# A nanobody against a HicB-like antitoxin

The surface covered by the binder spans strands, the loops beside them and a neighbouring helical face of a HicB-like antitoxin domain-containing protein from Fastidiosibacteraceae. It mixes exposed hydrophobic side chains with small polar and charged ones. The binder is a 114-residue nanobody (VHH), numbered sequentially along its chain and not by an antibody scheme.

Target: MRGDLMKYNINIQEDSNGEYLVTFPDVPEAVTTVEKLTELHTQAADALVSAFDFYIEDKKPIPIPQNIGVDYITLPVGLAAKVYLYNEWLASNLKKTDIASKIGIAPSNLDRLFNLRYRSKIEAIEQALGAFDKHLDIRVI

Starting binder: DVQLQESGGGLVQAGGSLRLSCAASGSISDFKLMGWWRQAPGKEREFVARINRKGSTELADSVKGRFTISIDSAENTLALQMNRLKPEDTAVYYCFALLRRPYWGQGTQVTVSS

Here is the predicted structure of the unmutated complex.
Amino acid sequence: MRGDLMKYNINIQEDSNGEYLVTFPDVPEAVTTVEKLTELHTQAADALVSAFDFYIEDKKPIPIPQNIGVDYITLPVGLAAKVYLYNEWLASNLKKTDIASKIGIAPSNLDRLFNLRYRSKIEAIEQALGAFDKHLDIRVI
Amino acid sequence: DVQLQESGGGLVQAGGSLRLSCAASGSISDFKLMGWWRQAPGKEREFVARINRKGSTELADSVKGRFTISIDSAENTLALQMNRLKPEDTAVYYCFALLRRPYWGQGTQVTVSS
């Protein structure tokens, strides 16, 4: 996607329990429920992070959907940047220690960048992307 | 933190039965939803059955009338009773629990021979 926000399709179904079941066509491992639709963005993001952990553990690329329908959620920008960083690292076949050395940071600081639950500074994420000759492009829409 | 451990998978002839169990390492009393998903080779992971804290259940159309989901709160386990198994039910079955966040088991293989 040429600078598009990272969006994930959702399916929302009211079940027999009076709650809403939320599933993600592009990430089958992600599932959550919400009692009220005002909780959707937070619960959906948490479900996606938990599902992405499986991809990271398996060393598989995290899916980035190409076709976005009517119902979707947008990942928070910090999380989206970390997903891009992980996919770039995975595609590079470089070891984390080599990257940490190349950009001059401690290995533990690099490990935090790959931890989707750790809130990393955008500057640190961009610095790490620099190891792959990549840069973040920022747009307000 | 909660860990989920599936058991009870195996090889069974068509028409047979299996009972899957999922043991949770932490309390599940606060769960919002528990259930089973499955993944056959070359296919996406698909929903099988879920149960909420009030005991209300939902099953996929393909397994309605054959599968039953239940929770044993005293033993902190989720069960899936699978009857009249078909070769199409062959898959890895994953336990799922939604507490404050989702947790998945590592899966147990079910193989149904014709």

Nothing here is measured: all structures and binding effects are computational predictions.

At the start, the binder's CDR2 meets the target's D15, S16, N17 and L21. CDR3 lies against the target's V31, T32, T33 and helical S50, while the binder's framework residues W37 and W104 reach V31, E29 and F54. Every swap is in the binder, and each design is built on and compared with the baseline, the best design so far.

## The CDR loops along the strands

If the binder is given L33H and N52S, it is predicted to bind the target worse. In the baseline, L33 of CDR1 grazes the target's L21 and T33, and N52 of CDR2 rests against N17. The variant cannot be placed with confidence, so its contacts are unknown. A more polar residue at 33 or a shorter one at 52 could be responsible.

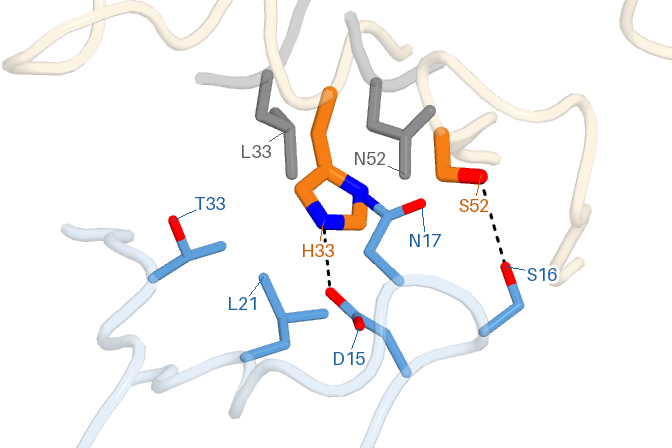
Swaps L33H and N52S near the target's D15, S16, N17, L21 and T33, with old side chains gray, new ones orange and target residues blue. Dashes in these pictures mark polar contacts in a single prediction; some don't hold up in repeat predictions, and the text doesn't count them.

The predicted effect of E58R with R101D is weaker binding. E58 in CDR2 hydrogen-bonds to the target's S16, including its backbone, and R101 in CDR3 sits near the like-charged target R117. No reliable pose emerges. Aspartate might seem a good partner for R117, but arginine at 58 cannot accept hydrogen bonds as glutamate does, which may outweigh any gain.

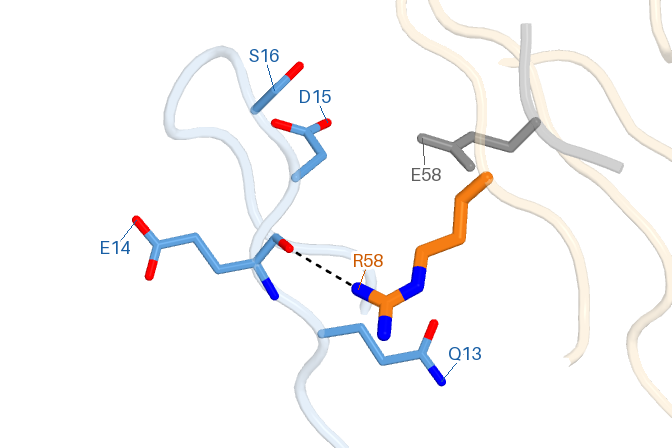
Swap E58R beside the target's Q13, E14, D15 and S16.

For S56N with L98Y, the model expects binding to fall. S56 in CDR2 only brushes the target's S16 and N17, whereas L98 in CDR3 sits against T32 and T33. The variant's placement is uncertain, though a tyrosine ring may be too bulky for this stretch of strand.

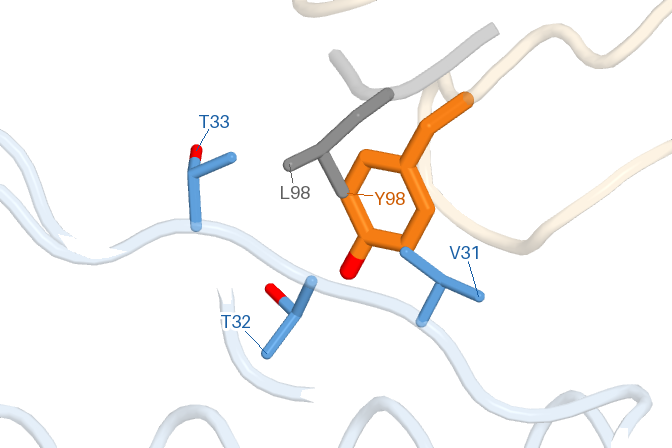
Swap L98Y beside the target's V31, T32 and T33.

Predicted binding after N52S and L98Y is worse than the baseline's. These swaps alter the residues touching the target's N17 and its T32 and T33, and again there is no dependable pose. Each has now appeared in two designs predicted to be weaker, but neither alone, so the blame cannot be assigned.

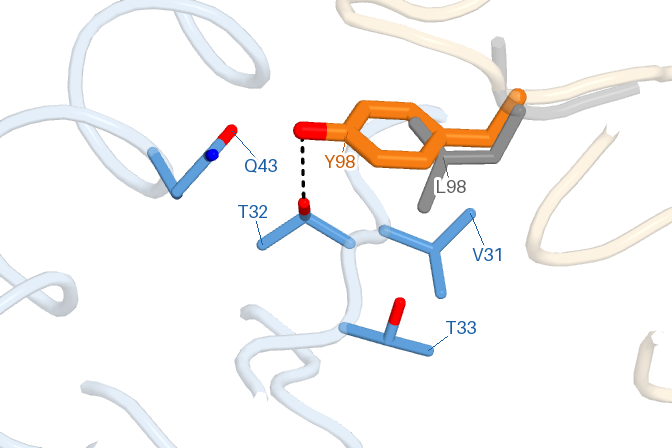
Swap L98Y with the target's V31, T32, T33 and Q43.

## CDR3 at the helix, and CDR2 near D15

Given P102Y, the binder is expected to bind about as well as before. P102 in CDR3 touches the target's S50. Tyrosine keeps that contact, reaches V31 and adds a hydrogen bond from its backbone to S50. The pose shifts: the binder's L33 and R50 meet V31, its W37 leaves V31, and its R45 forms a salt bridge with the target's D58. The rearrangement brings no net gain, and the starting design remains the baseline.

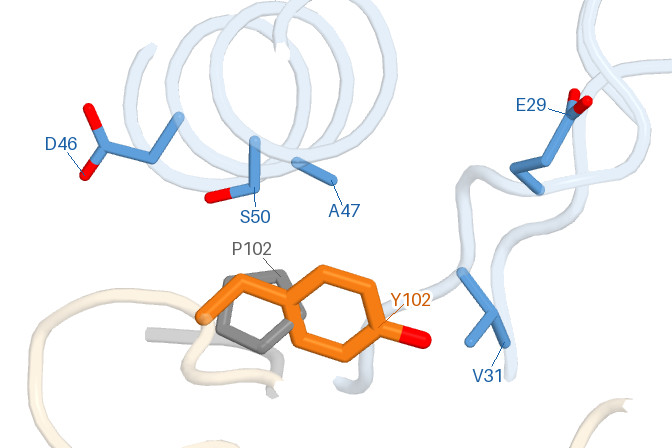
Swap P102Y among the target's E29, V31, D46, A47 and S50.

The computed effect of L98I with R101T is little change in binding. Isoleucine keeps the target's T32 but loses T33. Threonine removes the positive charge near R117 and touches the target's D46, while the binder's P102 loses contact with S50. Less repulsion may offset poorer packing. Neither swap is kept.

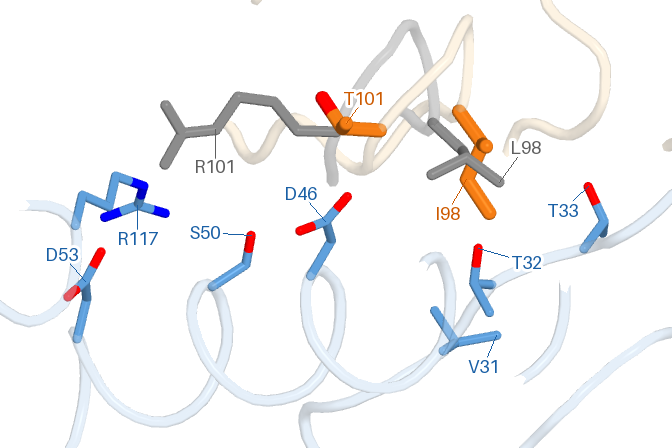
Swaps L98I and R101T with the target's V31, T32, T33, D46, S50, D53 and R117.

For R50K with P102N, the model expects binding to rise sharply. In CDR2, K50 preserves arginine's salt bridge to the target's D15 and its contact with L21, and also lies snugly against D15. N102 still touches S50, but now hydrogen-bonds to the target's backbone at E29 and V31, and through its own backbone to S50.

Asparagine's small amide can both donate and accept hydrogen bonds, which suits exposed backbone, and replacing proline frees a backbone NH. This network is a plausible source of the gain, although the swaps are not separated. Both enter the new baseline.

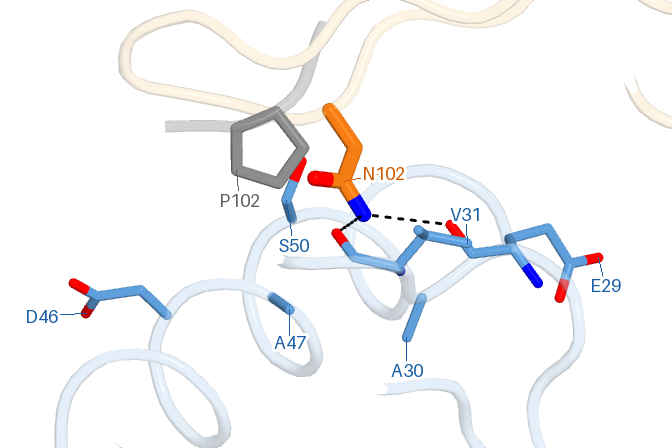
Swap P102N among the target's E29, A30, V31, D46, A47 and S50.

Predicted binding after S56T and N102Y is far worse than the new baseline's. S56 makes only glancing contact with the target's N17, while N102 ties together E29, V31 and S50. The variant has no trustworthy pose. Tyrosine was a fair substitute for proline earlier, but it probably cannot reproduce asparagine's bonds to the backbone.

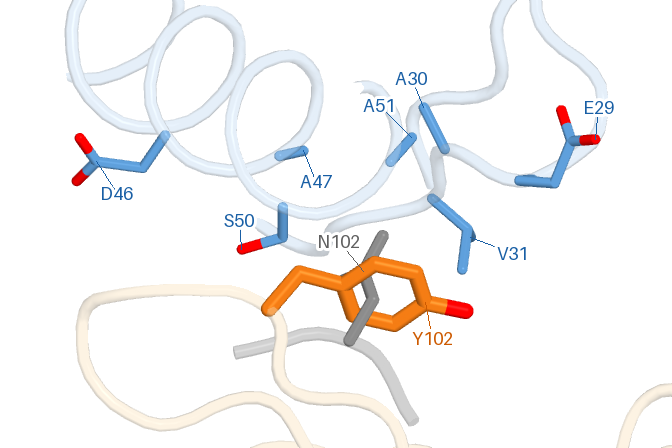
Swap N102Y among the target's E29, A30, V31, D46, A47, S50 and A51.

With N52L and E58D, the binder is predicted to bind worse. Position 52 stays marginal, skimming the target's D15 and E19 in place of N17 and E19. The binder's D58 still touches D15 and hydrogen-bonds to S16, but loses glutamate's bond to the S16 backbone and sets its negative charge close to D15. The binder's S56 gains a hydrogen bond to N17, apparently too little to compensate. The longer acid seems to fit this loop better.

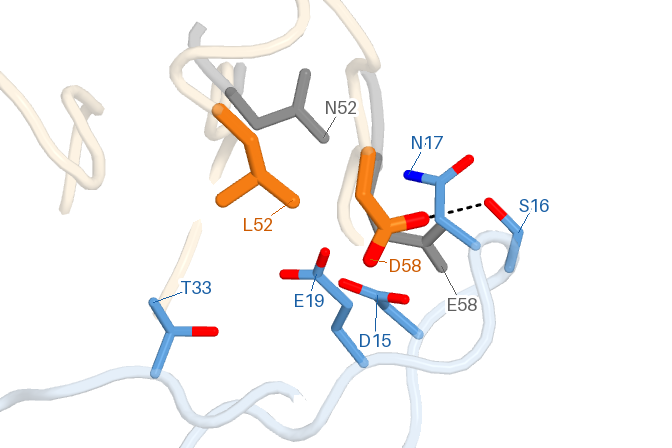
Swaps E58D and N52L near the target's D15, S16, N17, E19 and T33.

The expected effect of L98F is much weaker binding. L98 rests on the target's T32 in the baseline, and with phenylalanine the complex cannot be modelled confidently. This swap stands alone, so the loss belongs to position 98. Together with the tyrosine and isoleucine designs, it suggests room for a branched aliphatic side chain but not for a ring.

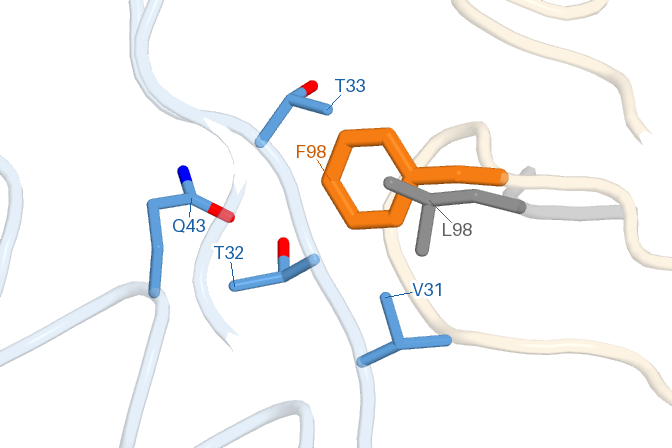
Swap L98F beside the target's V31, T32, T33 and Q43.

For S56L with N102H, the model expects binding to fall steeply. Leucine replaces a serine at the fringe of the target's N17, and histidine replaces the amide bonded to E29 and V31. No convincing pose is found. Histidine can form hydrogen bonds, but its ring may present them in the wrong geometry. A cost from leucine cannot be excluded.

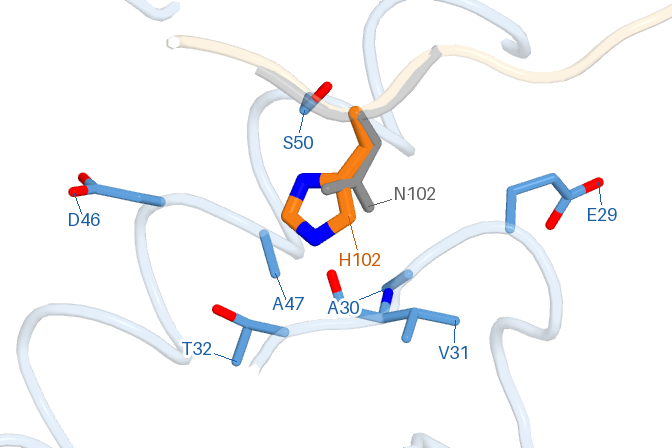
Swap N102H, with the variant laid onto the baseline's pose, among the target's E29, A30, V31, T32, D46, A47 and S50.

## Around V31 and T33

Predicted binding after K32G is far below the baseline's. K32 in CDR1 only just reaches the target's T33 and Q43, and the variant's position is unresolved. Such light contacts do not explain the loss. Glycine may loosen the loop, or the positive charge may matter on this rather acidic surface.

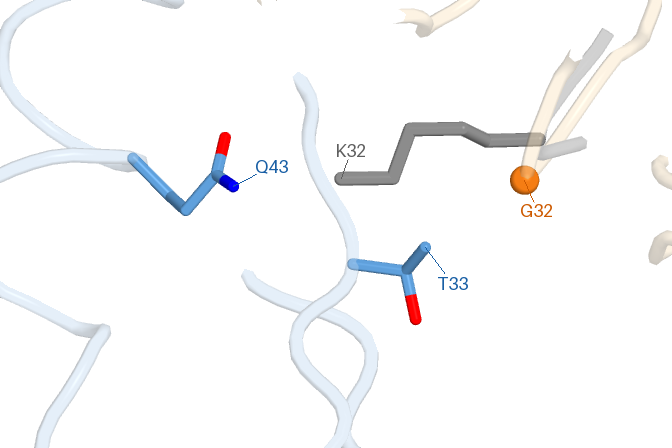
Swap K32G near the target's T33 and Q43.

If the binder is given L33S and N52Y, it is expected to bind far worse. L33 sits loosely by the target's L21, V31 and T33, and N52 by N17 and E19. Without a reliable pose, two explanations remain open: serine may leave a hydrophobic patch uncovered, or tyrosine may crowd the target's loop.

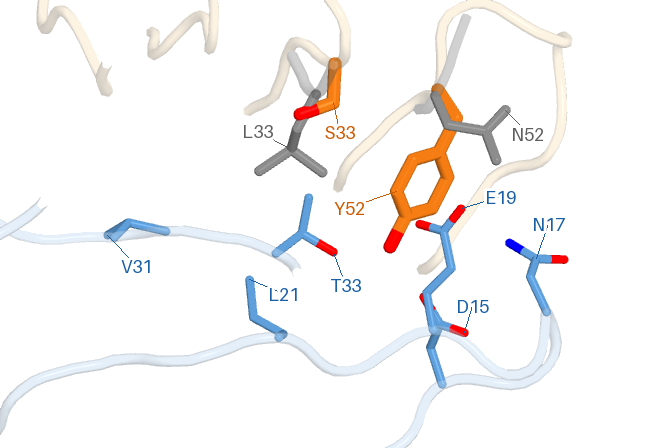
Swaps L33S and N52Y, with the variant laid onto the baseline's pose, near the target's D15, N17, E19, L21, V31 and T33.

The modelled effect of F96M is much weaker binding. At the base of CDR3, both side chains touch the target's V31, but with methionine the binder's N102 no longer rests against S50. The rigid ring may cover the valine better and brace CDR3 in a way that a flexible chain cannot.

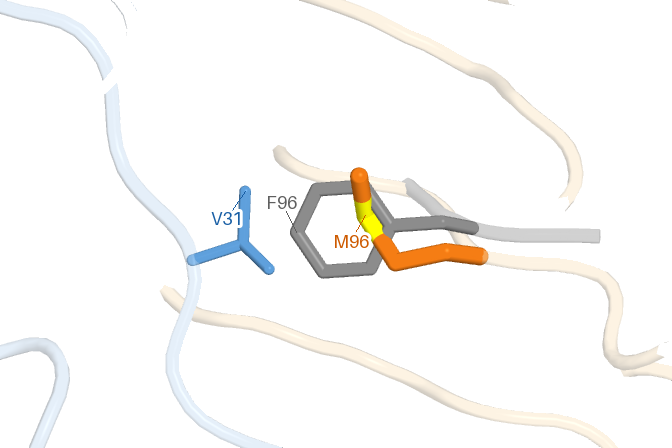
Swap F96M against the target's V31.

For L33W with S56I, the model expects a large fall in binding. The original residues touch the target lightly, L33 at L21, V31 and T33, and S56 at N17. The variant gives no credible pose. Tryptophan may overfill the space over the strands, and isoleucine may suit the polar loop poorly.

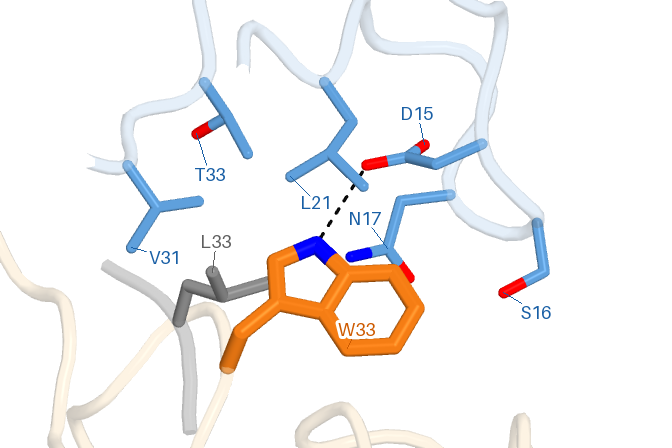
Swap L33W near the target's D15, S16, N17, L21, V31 and T33.

## The rim near R117, T33 and N17

Predicted binding after R101Y and N102L is far worse than the baseline's. In this baseline, R101 forms a salt bridge with the target's D53 despite lying near R117, and N102 bonds to the backbone of E29 and V31. The new contacts are unknown, but tyrosine cannot form that salt bridge, and leucine, though close to asparagine in size, has no hydrogen-bonding side chain.

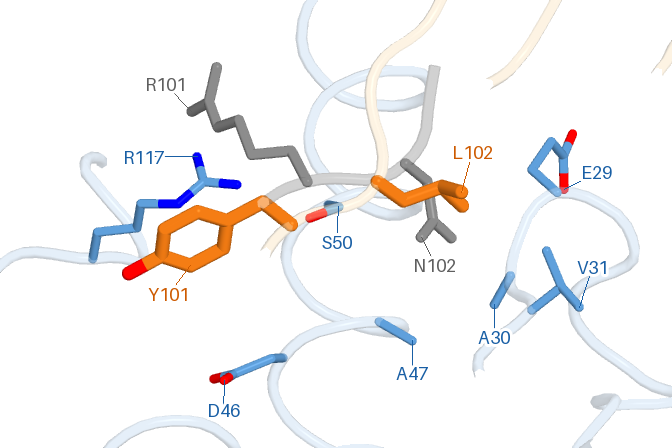
Swaps N102L and R101Y with the target's E29, A30, V31, D46, A47, S50 and R117.

Given L33M, the binder is predicted to bind better. Where leucine only grazes the target's L21, V31 and T33, methionine settles against T33. Its unbranched, flexible chain plausibly reaches the strand without the bulk of tryptophan or the polarity of histidine and serine. The gain belongs to this single swap, which joins the baseline.

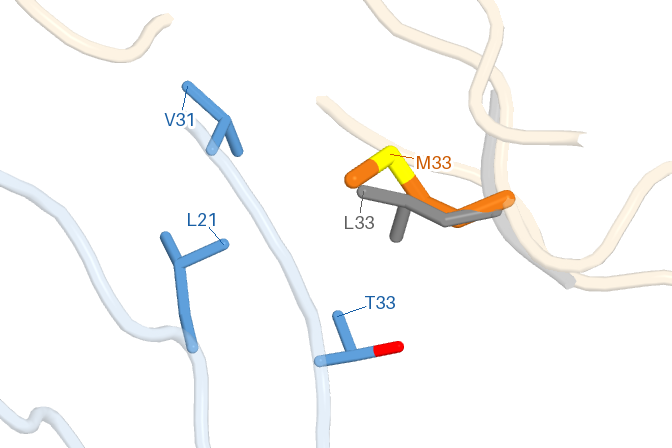
Swap L33M beside the target's L21, V31 and T33.

The predicted effect of S56H with R101K is stronger binding. H56 lies against the target's N17, which serine hardly reached. In the M33 baseline, R101 presses against the target's R117; lysine remains near that like charge but no longer presses on it. Better cover of N17, eased crowding at R117 or both could account for the gain, and both swaps are carried forward.

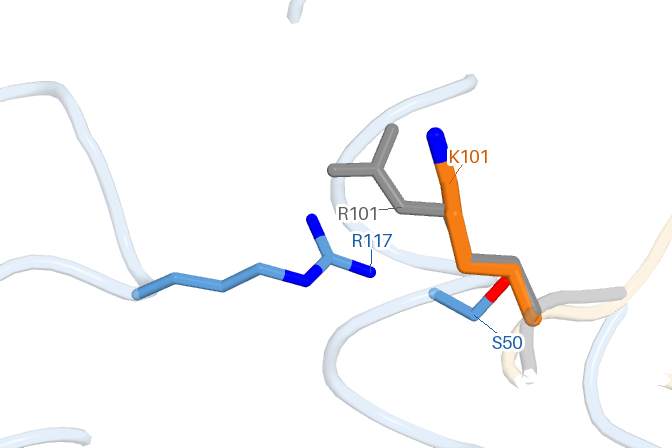
Swap R101K near the target's S50 and R117.

## The complex as a whole

The best design carries L33M, R50K, S56H, R101K and P102N. It is predicted to bind far better than the starting binder, and its modelled interface is moderately confident.

Final binder: DVQLQESGGGLVQAGGSLRLSCAASGSISDFKMMGWWRQAPGKEREFVAKINRKGHTELADSVKGRFTISIDSAENTLALQMNRLKPEDTAVYYCFALLRKNYWGQGTQVTVSS

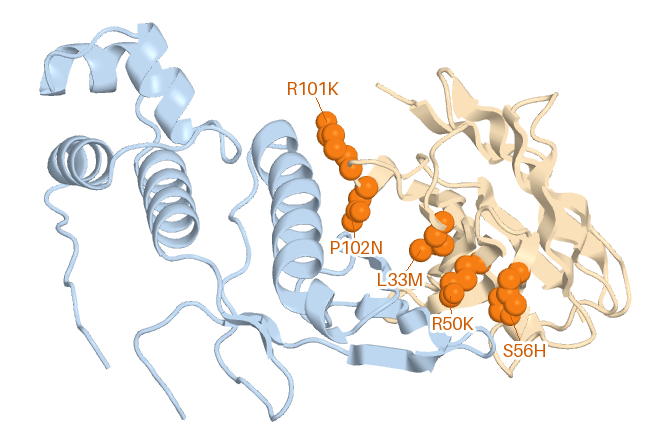
The whole final complex, with the target pale blue, the binder pale orange and side chains that differ from the start as orange spheres.

## What this target wants

The predictions favor a hydrophobic centre over the target's strands. The binder's W37, F96 and W104 cover V31, its W37 and F47 meet L21, and W104 also touches F54 and bonds to the E29 backbone. Shape matters here: position 96 prefers phenylalanine to methionine, 98 a branched aliphatic residue against T32, and 33 methionine against T33.

Polar anchors flank this centre. The predictions favor asparagine at binder position 102, bonded to the target's E29, V31 and S50, along with lysine at 50 for D15 and glutamate at 58 for S16. At the rim, histidine at 56 and lysine at 101 are favored as a pair, although K101 still lies near the target's R117 and E58 near D15, both like charges.

The clearest things to avoid are phenylalanine at 98, methionine at 96 and glycine at 32, each predicted to cost much binding on its own. Designs that replace N102, N52 or E58, or put tyrosine at 98 or histidine, serine or tryptophan at 33, also fare worse in the predictions, but always with a second swap that may share the blame.